The target is a KaiB domain-containing protein from Actinomycetes.

Target sequence: MVRDPVAYSFTLYVAGPTERSEAARANLRYLCETRVPGCYEIDVVDVTERPELAEEHRVLATPTVIRHTPPPERRVIGDLESQRSVRALGLPDQGGPPQKRQER

Starting antibody Fv, numbered sequentially along each chain: VH: EVQLVESGAEVKKPGSSVKVSCKASGYTFTYYSIHWVRQAPGQGLEWMGGIIPLRGDAYYAQKFQGRVTITADESTSTAYMELSSLRSEDTAVYYCARGERLDISRMRVWGQGTTVTVSS VL: QSALTQPASVSGSLGQSVTISCTGTSSDVENLIQVSWYQQHPGKAPNLMIYETTRASGVSNRFSGSKSGNTASLTISGLQAEDEADYYCSSLTSSFTYVFGGGTKLTVL

Here is the predicted structure of the unmutated complex.
Amino acid sequence: MVRDPVAYSFTLYVAGPTERSEAARANLRYLCETRVPGCYEIDVVDVTERPELAEEHRVLATPTVIRHTPPPERRVIGDLESQRSVRALGLPDQGGPPQKRQER
Amino acid sequence: EVQLVESGAEVKKPGSSVKVSCKASGYTFTYYSIHWVRQAPGQGLEWMGGIIPLRGDAYYAQKFQGRVTITADESTSTAYMELSSLRSEDTAVYYCARGERLDISRMRVWGQGTTVTVSS
Amino acid sequence: QSALTQPASVSGSLGQSVTISCTGTSSDVENLIQVSWYQQHPGKAPNLMIYETTRASGVSNRFSGSKSGNTASLTISGLQAEDEADYYCSSLTSSFTYVFGGGTKLTVL
């Protein structure tokens, strides 16, 4: 099995421990675990502590998720509750029941 | 302590331009967006555009694209909105409002409003 | 017409509760993003009340915001005379601009 441990790379920008930031965190982790298990990396940046990092990436509001890889970059503002915001991240659909898959 | 103070009322003729200023104080100007929102008599709020002074990134409502220019002068902590090709329907109160750092959706601090009257 | 639809007016009696709706009506606001609520008294600038579901600093706990799908709601409980004002919702669009709803006049009976 060929593995690329960082096929999907995300940064999640949050502003402290708000309800919406916690939801964004949970939703992003759930999506990655169900759709790209073992093939993702999530970096969480709290803009109240590190505002310059968010400004360098032109983040407008929090929470914001940026998918850096695979190209092209994708950006979603909000907590990923809506199906439209989930689709905007460009993750593969959930697979069927567990069976060994041929790599694509 | 955070304050936005706008320039005084203007009376303009159709076809001319107006430039409204918004002087900010009480905070570090470059990190917070400034938005321009207008309100015609008896009507609702209408977002026109905004700017983030740190990099000079300006963004505009589609309706005003091409007629509005939003700028910021960091040395004077002042934002400007210029609206060209004025028509009578541009008669309104023009507000500036400050967003929060990295949360442009929260317009927490507002200027007092500038009345612009366009009449022939 | 705004891409966010609010009722033109609502009314309620002192001490009662009212709810003001805000519904996205175009593809740009179909799933509301970063909804905020503003109160405006006559002759005054708007005042931020709620951003998402969080009350702005100094805002009474009688005000609460919620969202379900493409509809956000502002609920005001224990109505008081000073709650009589115009109320606006706002949202980011999917093209990262802003839109305000048309506004709702609240009358306290």

All structures and outcomes here come from comparing computed models of the complex, and none is measured.

Q: What does VH Y31T do to the starting design?

A: The calculation strongly disfavors it. VH Tyr31, in CDR-H1, only grazes the target's Glu55, yet with threonine the antibody cannot be placed reliably. So light a contact does not explain the loss, and the start remains the working design.

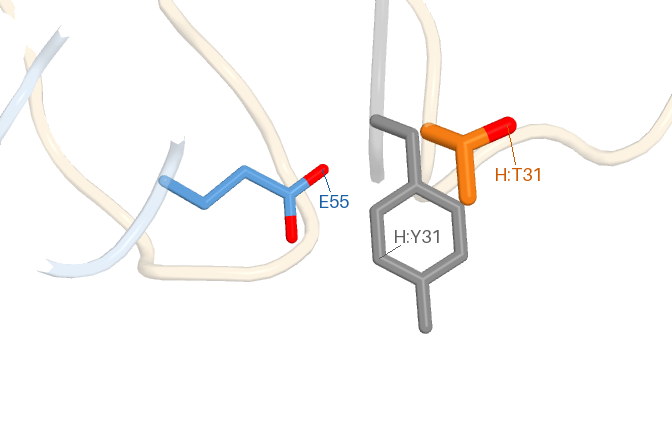
VH Y31T near target Glu55, with the old side chain in gray, the new one in orange and target residues in blue. Throughout, dashed lines are the polar contacts of just the one model drawn; a bond that most other predictions lack is treated as absent in the text.

Q: How does VH L102S fare?

A: The modelled interaction gets much weaker. VH Leu102, in CDR-H3, nestles against the target's Val47, Pro51, Ala54, Glu55 and Val59, whereas the serine design has no dependable binding position. A small polar side chain probably leaves this largely nonpolar pocket unfilled.

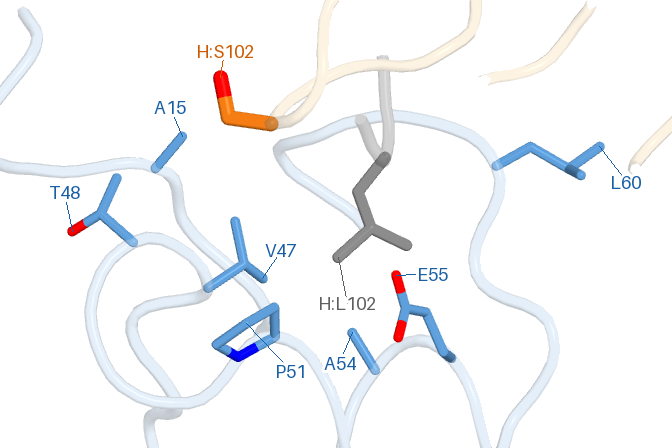
VH L102S laid onto the earlier pose, with target Ala15, Val47, Thr48, Pro51, Ala54, Glu55 and Leu60.

Q: What about VH D57T + VL L92I?

A: The pair is predicted to be very damaging. VH Asp57 in CDR-H2 forms a salt bridge with target Arg58, and VL Leu92 in CDR-L3 rests on target Ile77. The new complex is too uncertain to read. Losing the charge may matter, but this design cannot separate the changes.

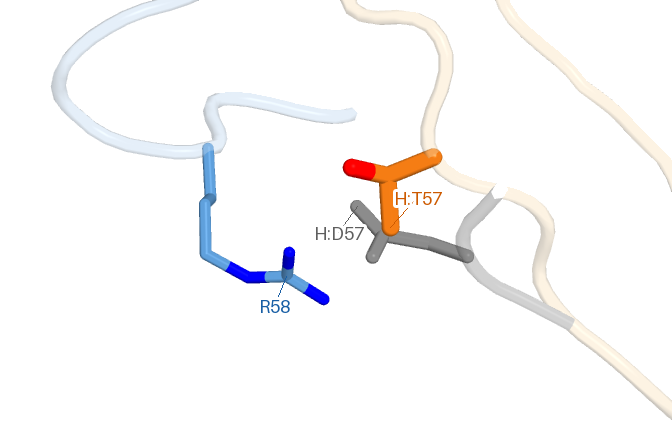
VH D57T beside target Arg58.

Q: What comes of reversing a charge with VL E30K?

A: It is heavily disfavored by the calculation. VL Glu30, in CDR-L1, brushes target Arg84, and with lysine no convincing arrangement emerges. Repulsion between the positive side chains is a plausible cause.

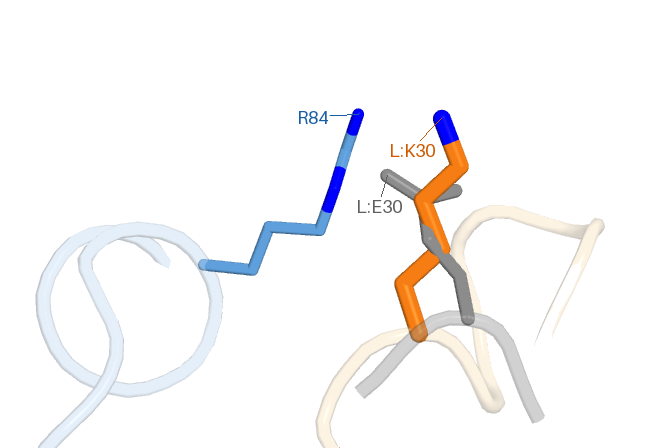
VL E30K beside target Arg84.

Q: And VH R55K + VL T53S?

A: These changes sharply weaken the modelled interaction. VH Arg55 in CDR-H2 lies near the like-charged target Arg58, while VL Thr53 in CDR-L2 has no lasting partner. Both swaps are conservative, and the contacts do not explain why the antibody's placement becomes uncertain.

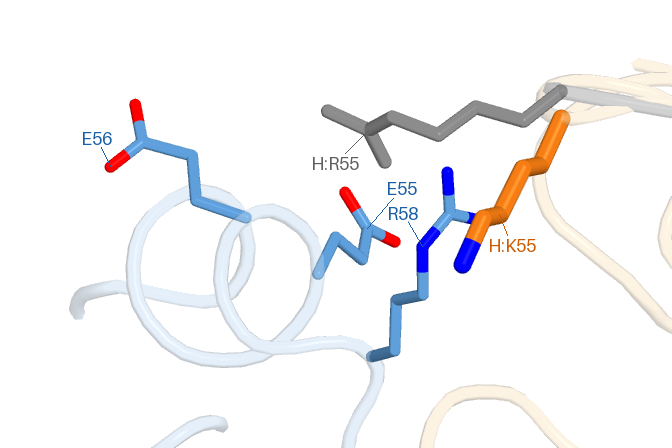
VH R55K laid onto the earlier pose, with target Glu55, Glu56 and Arg58.

Q: What happens with VH D57L + VH I104V?

A: The calculation disfavors them by a wide margin and finds no trustworthy pose. Leucine cannot keep VH Asp57's salt bridge to target Arg58. VH Ile104, in CDR-H3, both packs against target Leu60 and shares a backbone hydrogen bond with it, and the shorter valine may pack less well. Either change could be responsible.

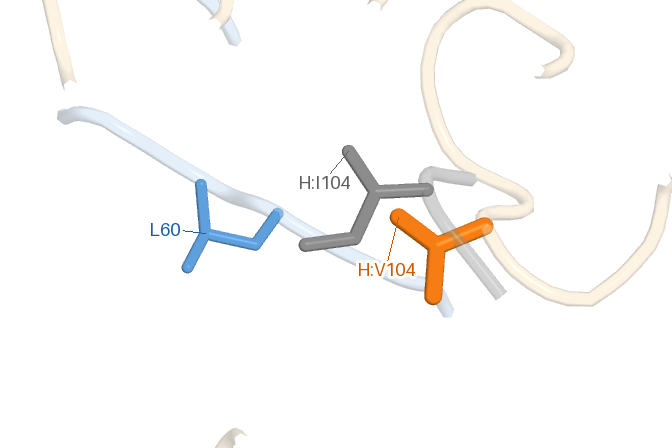
VH I104V beside target Leu60.

Q: What is the effect of VL N31D?

A: It is predicted to be advantageous, and it joins the working design. VL Asn31 in CDR-L1 hardly reaches target Ser82 and Arg84, but aspartate packs against both and hydrogen-bonds to Ser82. A negative charge likely suits the neighboring arginine. Elsewhere, VH Arg55 now leans on target Arg58.

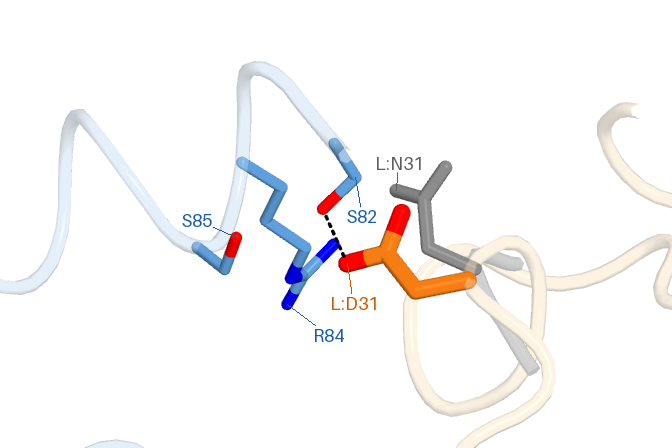
VL N31D with target Ser82, Arg84 and Ser85.

Q: How does VH R55G + VL S27D compare?

A: The modelled interaction becomes far weaker, with no clear binding position. In the working design, VH Arg55 packs against target Arg58 and hydrogen-bonds to the backbone of target Glu55, while the backbone of VL Ser27 in CDR-L1 bonds to target Arg84. Glycine removes a side chain and may loosen its loop, though the aspartate could contribute too.

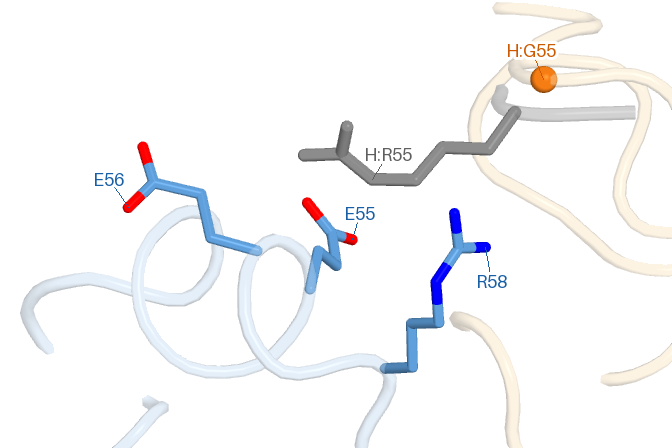
VH R55G laid onto the earlier pose, with target Glu55, Glu56 and Arg58.

Q: Where does VL S27Q + VL E30S lead?

A: The pair is predicted to be tolerated, making about no difference, and is not kept. VL Gln27 retains the backbone hydrogen bond to target Arg84 and also bonds through its side chain. VL Ser30 gives up the salt bridge that glutamate makes to Arg84 in the working design, but VL Asp31 forms one instead. The gains and losses seem to cancel.

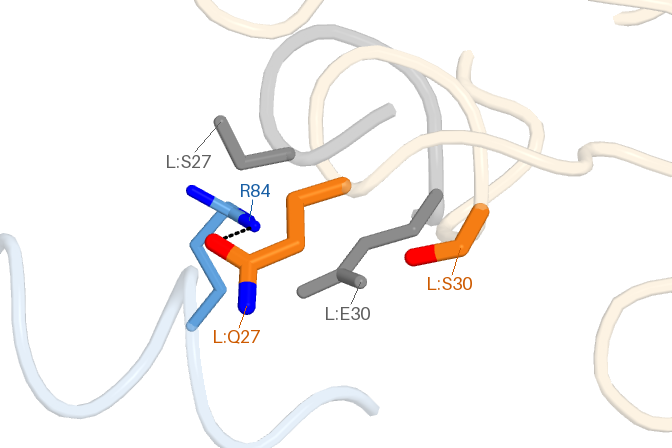
VL S27Q + VL E30S around target Arg84.

Q: What does VH R101S do?

A: Severe damage is predicted. VH Arg101, in CDR-H3, lies against target Pro51 and forms a salt bridge with target Glu55. Serine has neither the reach nor the charge, which may be why the complex cannot be modelled with confidence.

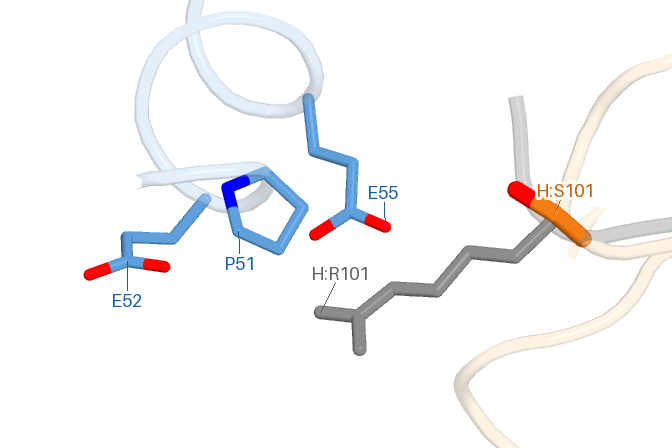
VH R101S laid onto the earlier pose, with target Pro51, Glu52 and Glu55.

Q: How about VH L102K?

A: Lysine is strongly disfavored by the calculation, and no reliable pose replaces leucine's fit in the pocket. Although target Glu55 is close, putting a charge among the target's Val47, Pro51, Ala54 and Val59 is probably too costly.

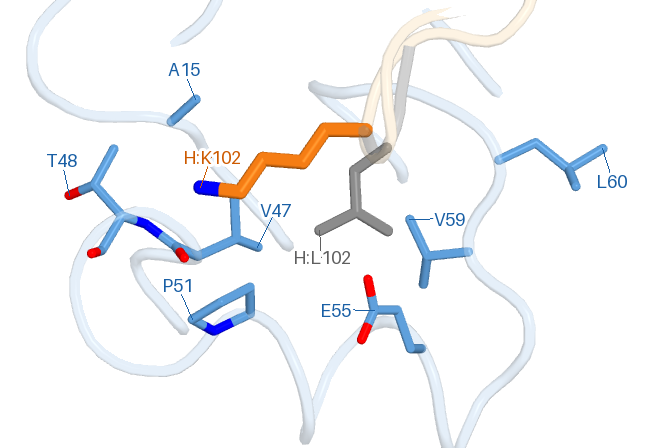
VH L102K laid onto the earlier pose, with target Ala15, Val47, Thr48, Pro51, Glu55, Val59 and Leu60.

Q: What follows from VL S94R?

A: The modelled interaction weakens greatly. VL Ser94, in CDR-L3, has no consistent target contact, so no lost bond accounts for the uncertain placement with arginine. Extra bulk or positive charge near target Arg84 might.

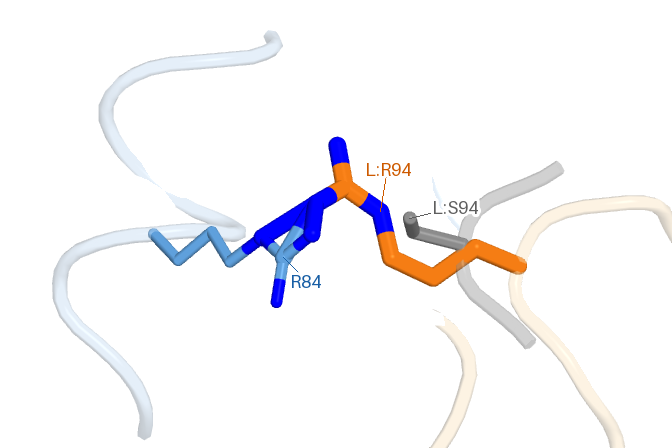
VL S94R near target Arg84.

Q: How does VH L102F fare?

A: The modelled interaction gets much stronger, and the change enters the working design. Phenylalanine keeps leucine's contacts with target Val47, Pro51, Ala54, Glu55 and Val59, and adds a backbone-to-backbone hydrogen bond with target Thr62. Given the serine and lysine results, the pocket appears to prefer a large nonpolar occupant.

Nearby, VH Arg55 escapes the close like-charge pairing with target Arg58. It trades its bond to the backbone of target Glu55 for a salt bridge with that residue, and hydrogen-bonds to the backbones of target Arg58 and Val59. VH Arg101 stops packing against target Pro51.

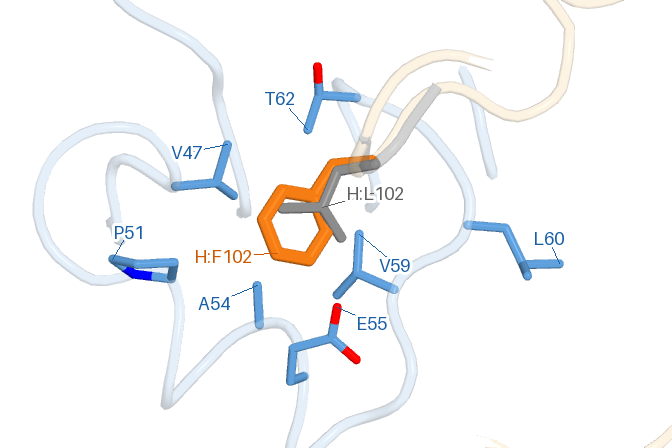
VH L102F with target Val47, Pro51, Ala54, Glu55, Val59, Leu60 and Thr62.

Q: And VH F102D?

A: This is predicted to be highly damaging. The ring's broad packing gives way to a complex with no settled arrangement. Aspartate is short and charged, so it presumably fills the pocket poorly and may also repel target Glu55.

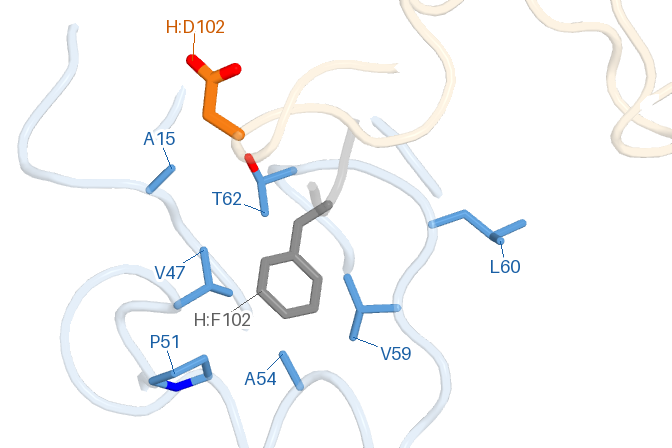
VH F102D laid onto the earlier pose, with target Ala15, Val47, Pro51, Ala54, Val59, Leu60 and Thr62.

Q: What happens with VH I52Y?

A: The calculation strongly disfavors it. VH Ile52 in CDR-H2 just skims target Leu60, and tyrosine packs against it more fully. However, VH Phe102 loses its contact with target Val59, while VH Arg55 loses its bonds to the backbones of target Arg58 and Val59 and again sits near Arg58's charge. The larger ring seems to gain its contact by displacing its neighbors.

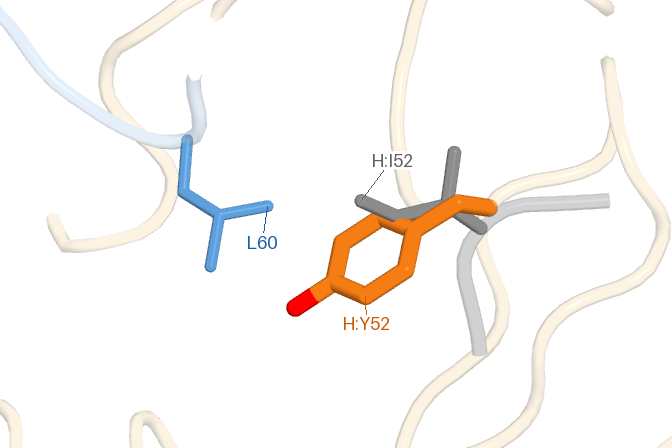
VH I52Y beside target Leu60.

Q: What about VH R55Y + VL L92I?

A: The pair is favored by the calculation, and both changes pass into the working design. VH Tyr55 gives up the salt bridge to target Glu55 but spreads across the target's Glu55, Arg58, Val59 and Leu60. It hydrogen-bonds to Arg58 through its own backbone, and its side chain bonds to Val59's backbone. VL Ile92 touches target Ile77 lightly, as leucine does in the preceding working design, and also grazes target Ala61.

Elsewhere, VH Tyr31 settles onto target Glu55 and VL Phe96 onto target Arg75. The new tyrosine's wider packing is a plausible source of the gain, but neither change is tested alone.

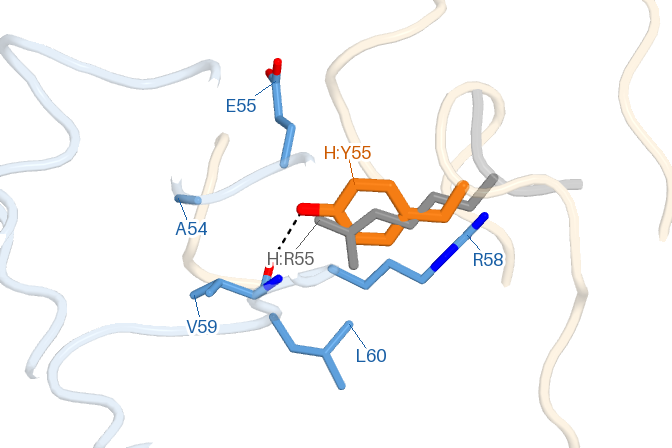
VH R55Y with target Ala54, Glu55, Arg58, Val59 and Leu60.

The best design overall carries VH R55Y + VH L102F + VL N31D + VL L92I. Its interface is confidently predicted, and its modelled interaction is far stronger than the start's.

Final sequence: VH: EVQLVESGAEVKKPGSSVKVSCKASGYTFTYYSIHWVRQAPGQGLEWMGGIIPLYGDAYYAQKFQGRVTITADESTSTAYMELSSLRSEDTAVYYCARGERFDISRMRVWGQGTTVTVSS VL: QSALTQPASVSGSLGQSVTISCTGTSSDVEDLIQVSWYQQHPGKAPNLMIYETTRASGVSNRFSGSKSGNTASLTISGLQAEDEADYYCSSITSSFTYVFGGGTKLTVL

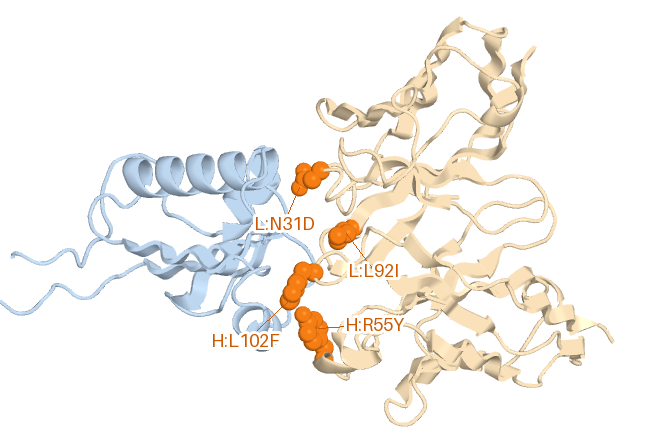
The whole final complex, with the target in pale blue, the binder in pale orange and side chains that differ from the start as orange spheres.

What this target wants, according to the predictions, is chiefly a large nonpolar side chain at VH 102, in the pocket formed by its Val47, Pro51, Ala54, Glu55 and Val59. Phenylalanine does best of those tried. Around it, the models favor a positive VH Arg101 facing target Glu55, and retain backbone hydrogen bonds from VH Asp103 and Ile104 to target Leu60. They prefer tyrosine to threonine at VH 31 and, at least alongside VL Ile92, favor tyrosine at VH 55.

On the VL side, the predictions favor an acidic residue at position 31, near target Ser82 and Arg84. Nonpolar VL Ile33 and Phe96 cover target Ile77, and the small VL Ser94 hydrogen-bonds to target Arg84 in the final model.

The calculations argue against small polar or charged residues at VH 102, added positive charge at VL 30 or 94, and a bulky ring at VH 52. Replacing VH Asp57 also calls for caution, although it is only changed in pairs and its salt bridge is absent from the final model.